The target is a DUF4248 domain-containing protein from Parabacteroides johnsonii.

Target sequence: MQEATFRIRPYSKRELASLYFPETPTIDSTVSNLRLWIKRNGEVSEKLRETGYRTHSKIFTLRQVRILVEIFGEP

Starting minibinder: MLSKKEKKELKKILKKLLKKLKKLYKKNKKSGDEEELADKVVAIMVKNYDKHLELFEIFEEENPDIMQAMQDRPSGNLENVIKAIEKYINQ

Predicted starting complex, target first:
């Protein structure tokens, strides 16, 4: 759909989840999908944990966004 | 490894960020909506990061405690984040 490059920057959890799961109808389900995706990928979970990411975090820092994109690809 | 010029530029940018965070804090002292507040904090960060991404990447690496506080519970931690940024600027 878009040819523009996804920008590496901080994102709120719900903003980034909406980018990865644009067809999910509710924001709560969208955030849950991203959370489950992270939980099911041990490499992502471990690298994020090393940066201080916690399940209840509301914001992804710049470094955390880089980790997600490296492993999951751009949304 | 920031140069003297880069450190001065970062402090200038952080002062602008701090002004916006203080305004947000005043408006939302008792906000119960963590997701809305998180969106607003990110918008402020993005506005100040966009042209200076590498400087902010170094800031984040040097200040993990500030970043931890900001990402976890903005409503409860924003005052402490503001104080910590002020301390960083004034060193």
């Amino acid at each position: 759909m878009q040819e523009a490059t996804f920008r590496i920057r901080p994102y709120s959890k719900r903003e980034l989840a909406s980018l990865y799961f644009p067809e999910t109808p509710t924001i709560d389900s969208t955030v849950s999908n991203l959370r489950l995706w992270i939980k099911r990928n041990g490499e992502v979970s471990e690298k994020l944990r090393e940066t201080g990411y916690r399940t209840h975090s509301k914001i992804f820092t710049l470094r955390q966004v880089r980790i997600l994109v490296e492993i999951f690809g751009e949304p | 490894m920031l140069s003297k010029k880069e450190k001065k530029e970062l402090k200038k940018i952080l002062k602008k960020l701090l002004k916006k965070l203080k305004k947000l804090y005043k408006k939302n002292k008792k906000s119960g909506d963590e997701e809305e507040l998180a969106d607003k904090v990110v918008a402020i960060m993005v506005k100040n990061y966009d042209k200076h991404l590498e400087l902010f990447e170094i800031f984040e690496e040097e200040n993990p405690d500030i970043m931890q506080a900001m990402q976890d519970r903005p409503s409860g931690n924003l005052e402490n984040v503001i104080k910590a940024i002020e301390k960083y600027i004034n060193q």

Nothing here is measured: all structures and effects on binding are computed predictions.

## Round 1: Y49M/L53M

Introduced into this binder, Y49M/L53M is a predicted improvement for binding. In the binder's second helix, M49 keeps the tyrosine's contact with target P10. In the third, L53 touches only target L62, whereas M53 also reaches R9 and P10. Flexible methionines may suit this largely nonpolar patch, though neither is tested alone. The binder shifts, bringing its M45 onto target I59 and its V46 onto Y11 and S12, while its E35 and A38 lose contacts around K58. This variant becomes the parent sequence.

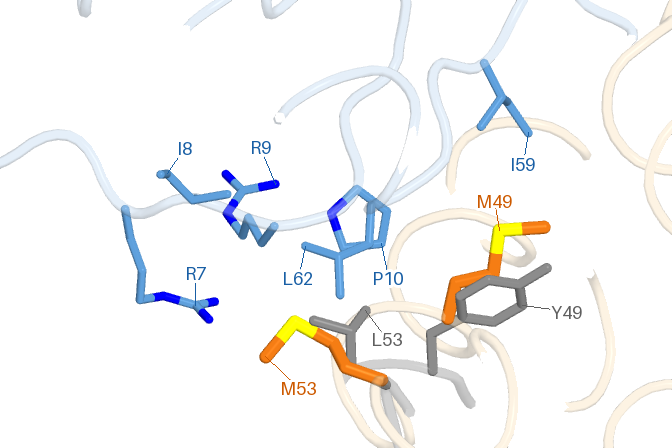
Y49M/L53M near target R9, P10 and L62, with the old binder laid onto the new pose, old side chains gray, new ones orange and target residues blue. Dashes in these pictures mark polar contacts in a single prediction; a bond that most other predictions lack is treated as absent in the text.

## Round 2: D39E/M45I/E60Q

In this model, D39E/M45I/E60Q appears to leave the binder worse at binding the target. In the second helix, E39 loses the aspartate's salt bridge to target R14, and I45 gives up the methionine's packing on I59. In the third, Q60 only grazes target T61, to which the glutamate hydrogen bonds. The whole binder moves, so the loss cannot be assigned to one swap. All are dropped.

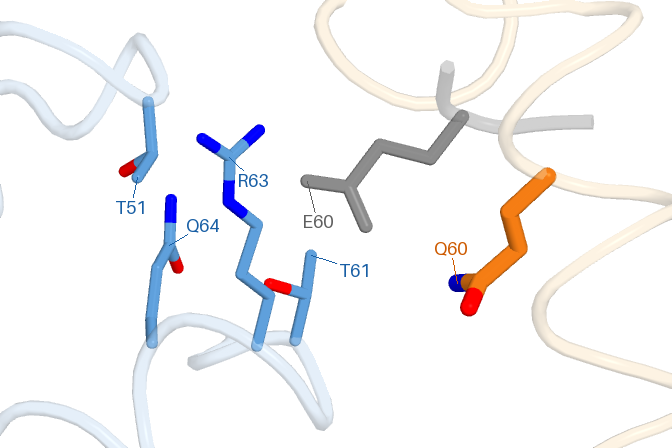
E60Q with target T51, T61, R63 and Q64.

## Round 3: Q68A

Against the parent sequence, the Q68A variant ties on predicted affinity. Q68, in the binder's fourth helix, rests on target R54, while the short alanine merely brushes G52. Binder E61 also loses a salt bridge to target R63. Neither contact seems essential, and the parent sequence stands.

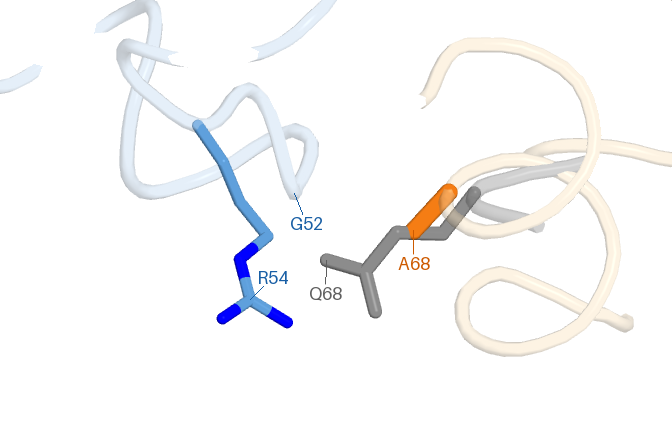
Q68A beside target G52 and R54.

## Round 4: V42T/E60Q/R73F

V42T/E60Q/R73F is predicted to be a neutral change for binding. In the second helix, T42 retains the valine's packing on target S12 and I59 but not K58. Loop residue 73 moves from target K58 to I59, a natural partner for phenylalanine. This time Q60 keeps the hydrogen bond to target T61 and adds one to the backbone of T51, as its amide can donate where a carboxylate cannot. With no net gain, the swaps are set aside.

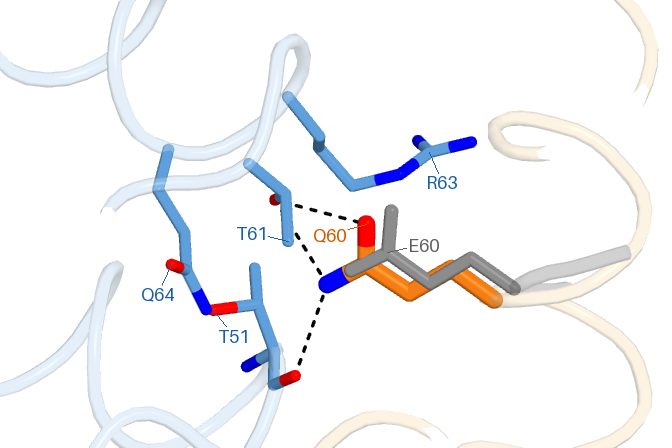
E60Q among target T51, T61, R63 and Q64.

## Round 5: D39E/E57Q

In this model, D39E/E57Q appears to weaken binding. E39 again fails to bridge to target R14. In the third helix, Q57 packs on target L62 but reduces the glutamate's salt bridge with R66 to a hydrogen bond. The binder shifts, and its M45 and V46 lose the packing gained in round 1. Weaker charge pairing or the displacement could be responsible, and neither swap is kept.

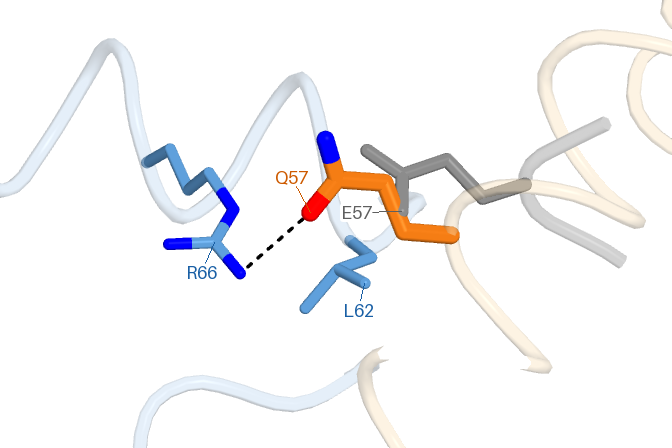
E57Q next to target L62 and R66.

## Round 6: V42T/R73F

The V42T/R73F variant matches the parent sequence on predicted affinity. Binder T42, similar in shape to valine, still sits on target S12 and I59 while releasing K58. Binder F73 covers I59 as well as the arginine's partner, K58. The contacts seem redistributed more than strengthened, and the parent sequence is retained.

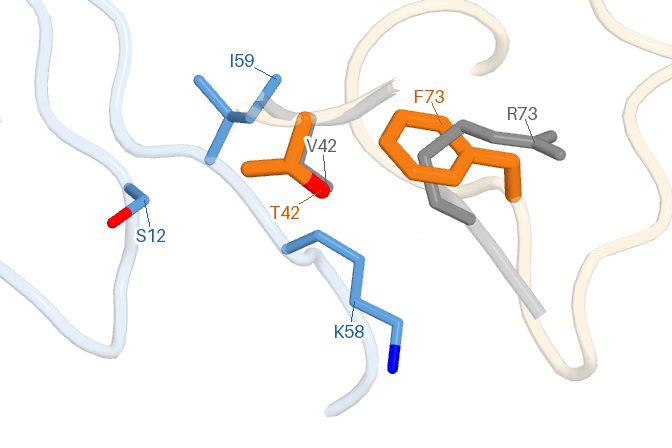
V42T/R73F against target S12, K58 and I59.

## Round 7: M45F/V46T/E57F

Introduced into this binder, M45F/V46T/E57F is a large predicted setback for binding. F45 finds no stable contact in place of the methionine's with target I59. The more polar T46 leaves target Y11, S12 and I59 for R9 and P10. F57 lies on target L62 and R66 but cannot form a salt bridge. The binder also shifts, so disrupted packing and lost charge pairing may both contribute. The variant is discarded.

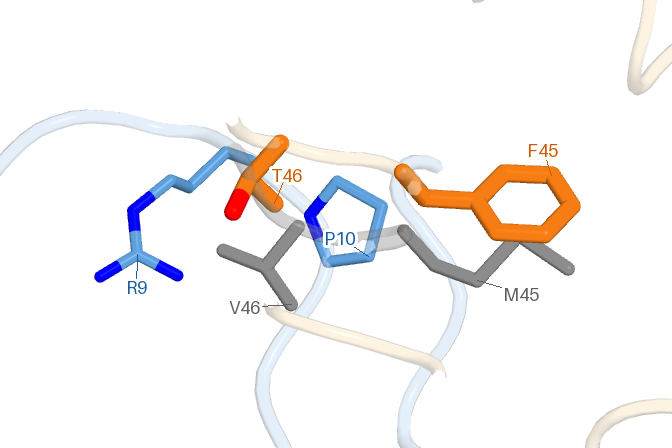
M45F/V46T near target R9 and P10, with the old binder laid onto the new pose.

## Round 8: D50V

In this model, D50V appears to leave the binder no better or worse at binding the target. D50, in the second helix, forms salt bridges with target R7 and R9. Valine forfeits these but packs on R9 and P10. Exposed salt bridges often contribute little, since water competes for the charges, so nonpolar contact may be an even trade. The swap is not adopted here.

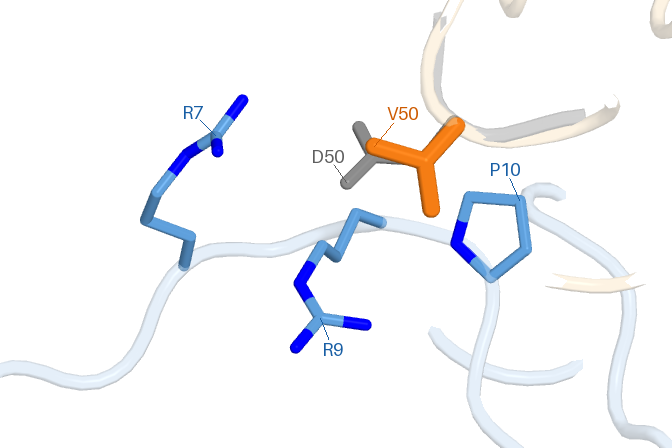
D50V beside target R7, R9 and P10.

## Round 9: E60R/Q68D/D72E

Against the parent sequence, the E60R/Q68D/D72E variant loses on predicted affinity. Binder R60 hydrogen bonds to the backbone of target T51 but abandons T61. Binder D68 leaves target R54, and loop residue 72 trades a hydrogen bond with target S57 for a salt bridge with R54. That bridge may not offset the losses, which include the pairing of binder E57 with target R66. None of the swaps is kept.

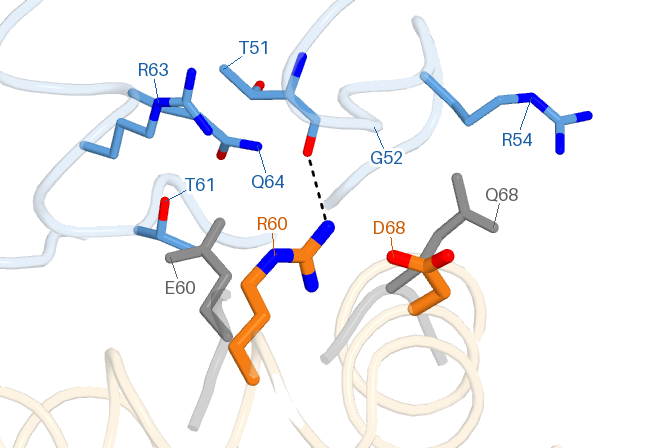
E60R/Q68D with target T51, G52, R54 and T61.

## Round 10: E60Q

On its own, E60Q is a major predicted setback for binding. Q60 loses the hydrogen bond to target T61 and only skims T61 and L62. The binder shifts, pulling its M45 off target I59 and its V46 off Y11 and S12. Because the same swap is tolerated in round 4, the cost probably reflects this altered pose more than any intrinsic misfit of glutamine. The parent sequence stands.

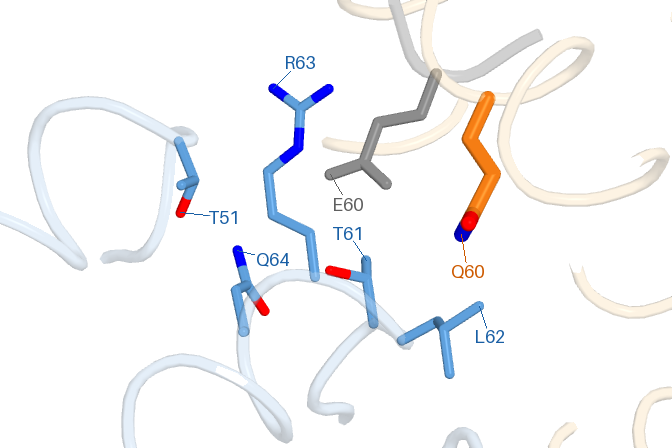
E60Q near target T61 and L62.

## Round 11: M53R/M67I

In this model, M53R/M67I appears to make the binder worse at binding the target. R53 keeps contact with target L62 and hydrogen bonds to the backbone of I8, but it leaves R9 and P10 and brings a positive charge close to R7. Residue 67, in the fourth helix, hardly meets target T61 in either form. Repulsion and lost packing at binder position 53 are the likelier causes, and both swaps are dropped.

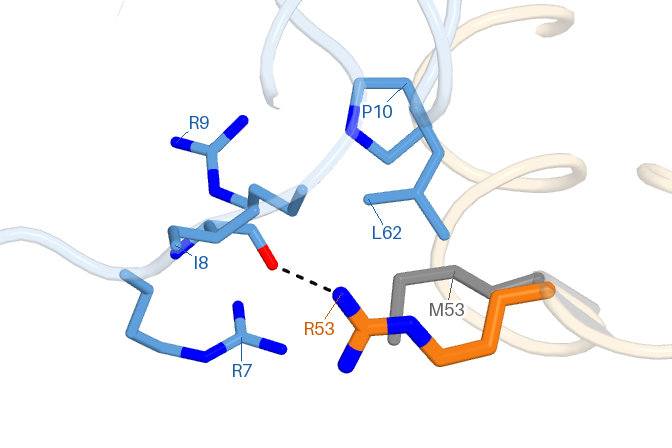
M53R among target R7, I8, R9, P10 and L62.

## Round 12: D50V/E60Q/Q68A

Against the parent sequence, the D50V/E60Q/Q68A variant wins on predicted affinity. Binder V50 exchanges salt bridges for packing on target R9 and P10, Q60 hydrogen bonds to both T61 and the T51 backbone, and A68 releases R54. Singly, D50V and Q68A are neutral and E60Q is strongly unfavorable, so the gain belongs to the combination. Perhaps the other swaps favor a pose in which the amide can reach both partners. This becomes the parent sequence.

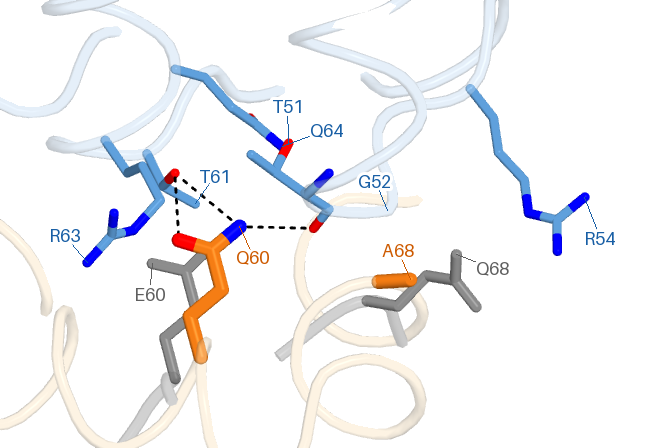
E60Q/Q68A with target T51, G52, R54 and T61.

## Round 13: M49R/E57N/M67E

Introduced into this binder, M49R/E57N/M67E is a severe predicted setback for binding. No reliable pose emerges, so only the old contacts can be read. Binder M49 and M67 pack on target P10 and T61, and E57 pairs with R66. Putting charges at the packing sites while removing the one that faces R66 plausibly undermines the interface. The variant is discarded.

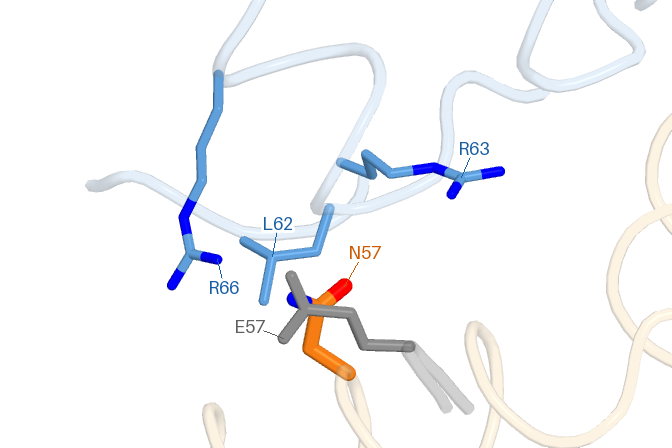
E57N with target L62, R63 and R66.

## Round 14: V50L/M53W/Q71G

In this model, V50L/M53W/Q71G appears to leave the binder far worse at binding the target, and its placement becomes uncertain. Larger side chains replace binder V50 and M53, possibly crowding target R9 and P10. In the fourth helix, Q71 hydrogen bonds to target Q64 and the backbones of K58 and I59, and packs on I59 and T61. Glycine removes its side chain and may loosen the helix. The effects cannot be separated, and all the swaps are dropped.

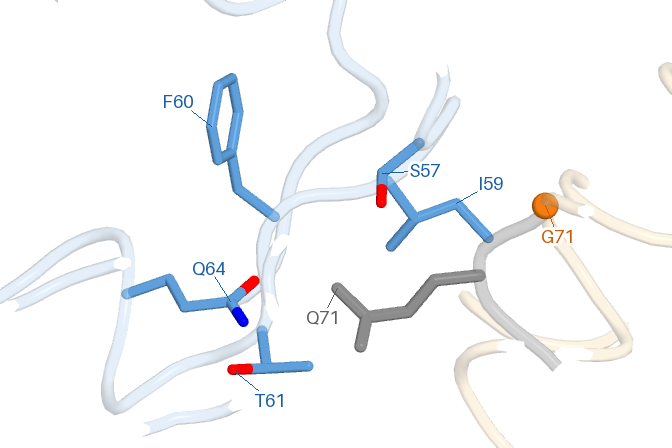
Q71G near target I59, T61 and Q64, with the variant laid onto the earlier design's pose.

## Round 15: V46L/V50D/Q60E

Against the parent sequence, the V46L/V50D/Q60E variant loses heavily on predicted affinity. Binder L46 keeps the valine's partners and adds target P10. D50 regains a salt bridge to target R7 but leaves P10, while E60 touches T61 without hydrogen bonding to it or T51. Undoing much of round 12 may explain part of the loss, and the bulkier leucine may fit poorly despite its wider reach. The parent sequence is unchanged.

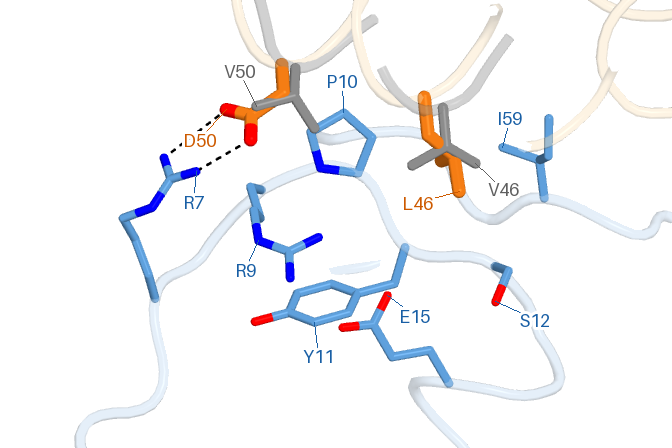
V46L/V50D beside target R9, P10, Y11, S12 and I59.

## Round 16: A84K

A84K is a predicted improvement for binding. Position 84 lies in the binder's fifth helix, where neither alanine nor lysine makes lasting contact with the target. Elsewhere, binder E57 loses its packing on target L62. The contacts do not explain the gain, but the swap joins the parent sequence.

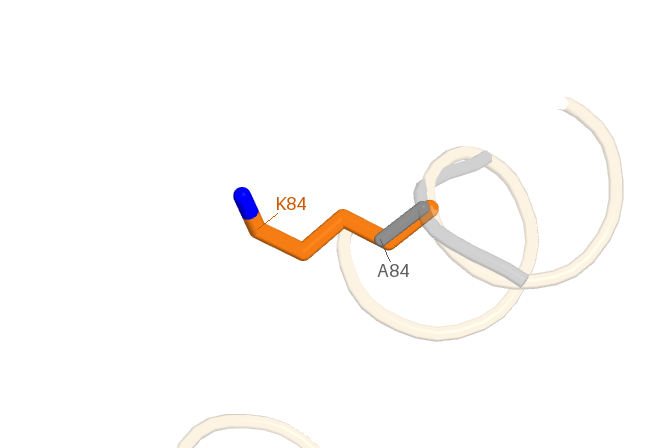
A84K, with no target residue close enough to be drawn.

## Round 17: N28G/D39E

In this model, N28G/D39E appears to leave binding about the same. Residue 28, in the binder's first helix, has no regular target partner before or after. E39 now preserves the salt bridge to target R14, which suggests that the longer acid is not inherently a misfit, despite rounds 2 and 5. Neither swap is carried forward.

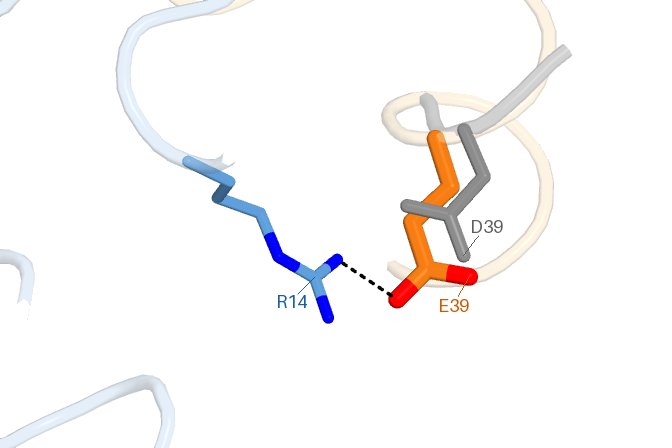
D39E facing target R14.

## Round 18: M1S/D39K/Q60E

Against the parent sequence, the M1S/D39K/Q60E variant ties on predicted affinity. The binder's first residue stays clear of the target. K39 reverses the charge and loses the bridge to target R14, while E60 keeps the hydrogen bond to T61 but not to T51. Both lost contacts seem dispensable in this background, and the parent sequence stands.

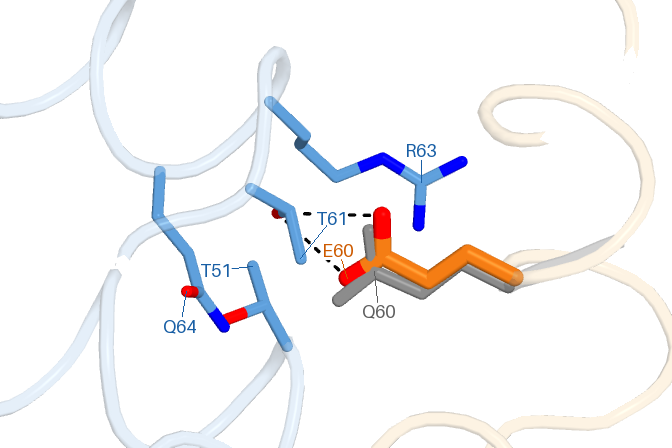
Q60E with target T51, T61, R63 and Q64.

## What the predictions favor

The best design comes from round 16 and carries Y49M/D50V/L53M/E60Q/Q68A/A84K. It has a confidently modelled interface and is predicted to bind far better than the start.

Final sequence: MLSKKEKKELKKILKKLLKKLKKLYKKNKKSGDEEELADKVVAIMVKNMVKHMELFEIFQEENPDIMAAMQDRPSGNLENVIKKIEKYINQ

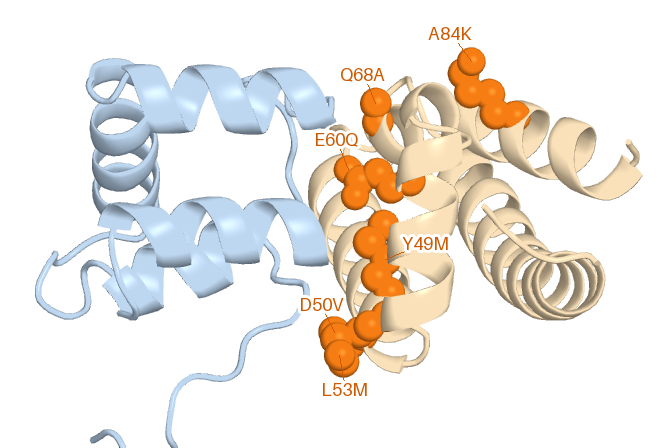
The final complex, with the target pale blue, the binder pale orange and side chains that differ from the start as orange spheres.

The predictions favor a nonpolar binder face of moderately sized side chains. V42, M45 and V46 cover target I59, with V46 also meeting Y11 and S12. M49, V50 and M53 surround target P10, and M53 extends to L62.

Beside this face, the favored design keeps binder Q71 bonded to target Q64 and the K58 and I59 backbone. Binder position 60 appears to need a hydrogen bond to target T61, from glutamine or glutamate depending on the other residues. Acidic binder residues E57, E61 and D39 pair with target R66, R63 and R14, although the last pairing seems optional. Binder position 68 can be small, and lysine at 84 is favored for no evident reason.

The changes to avoid are inferred from combined swaps: arginine at binder positions 49, 53 or 60, aromatic bulk at 45 or 53, replacing V46 or Q71, and removing the charge at 57. Above all, variants that pull binder M45 and V46 from their target partners are consistently predicted to bind worse.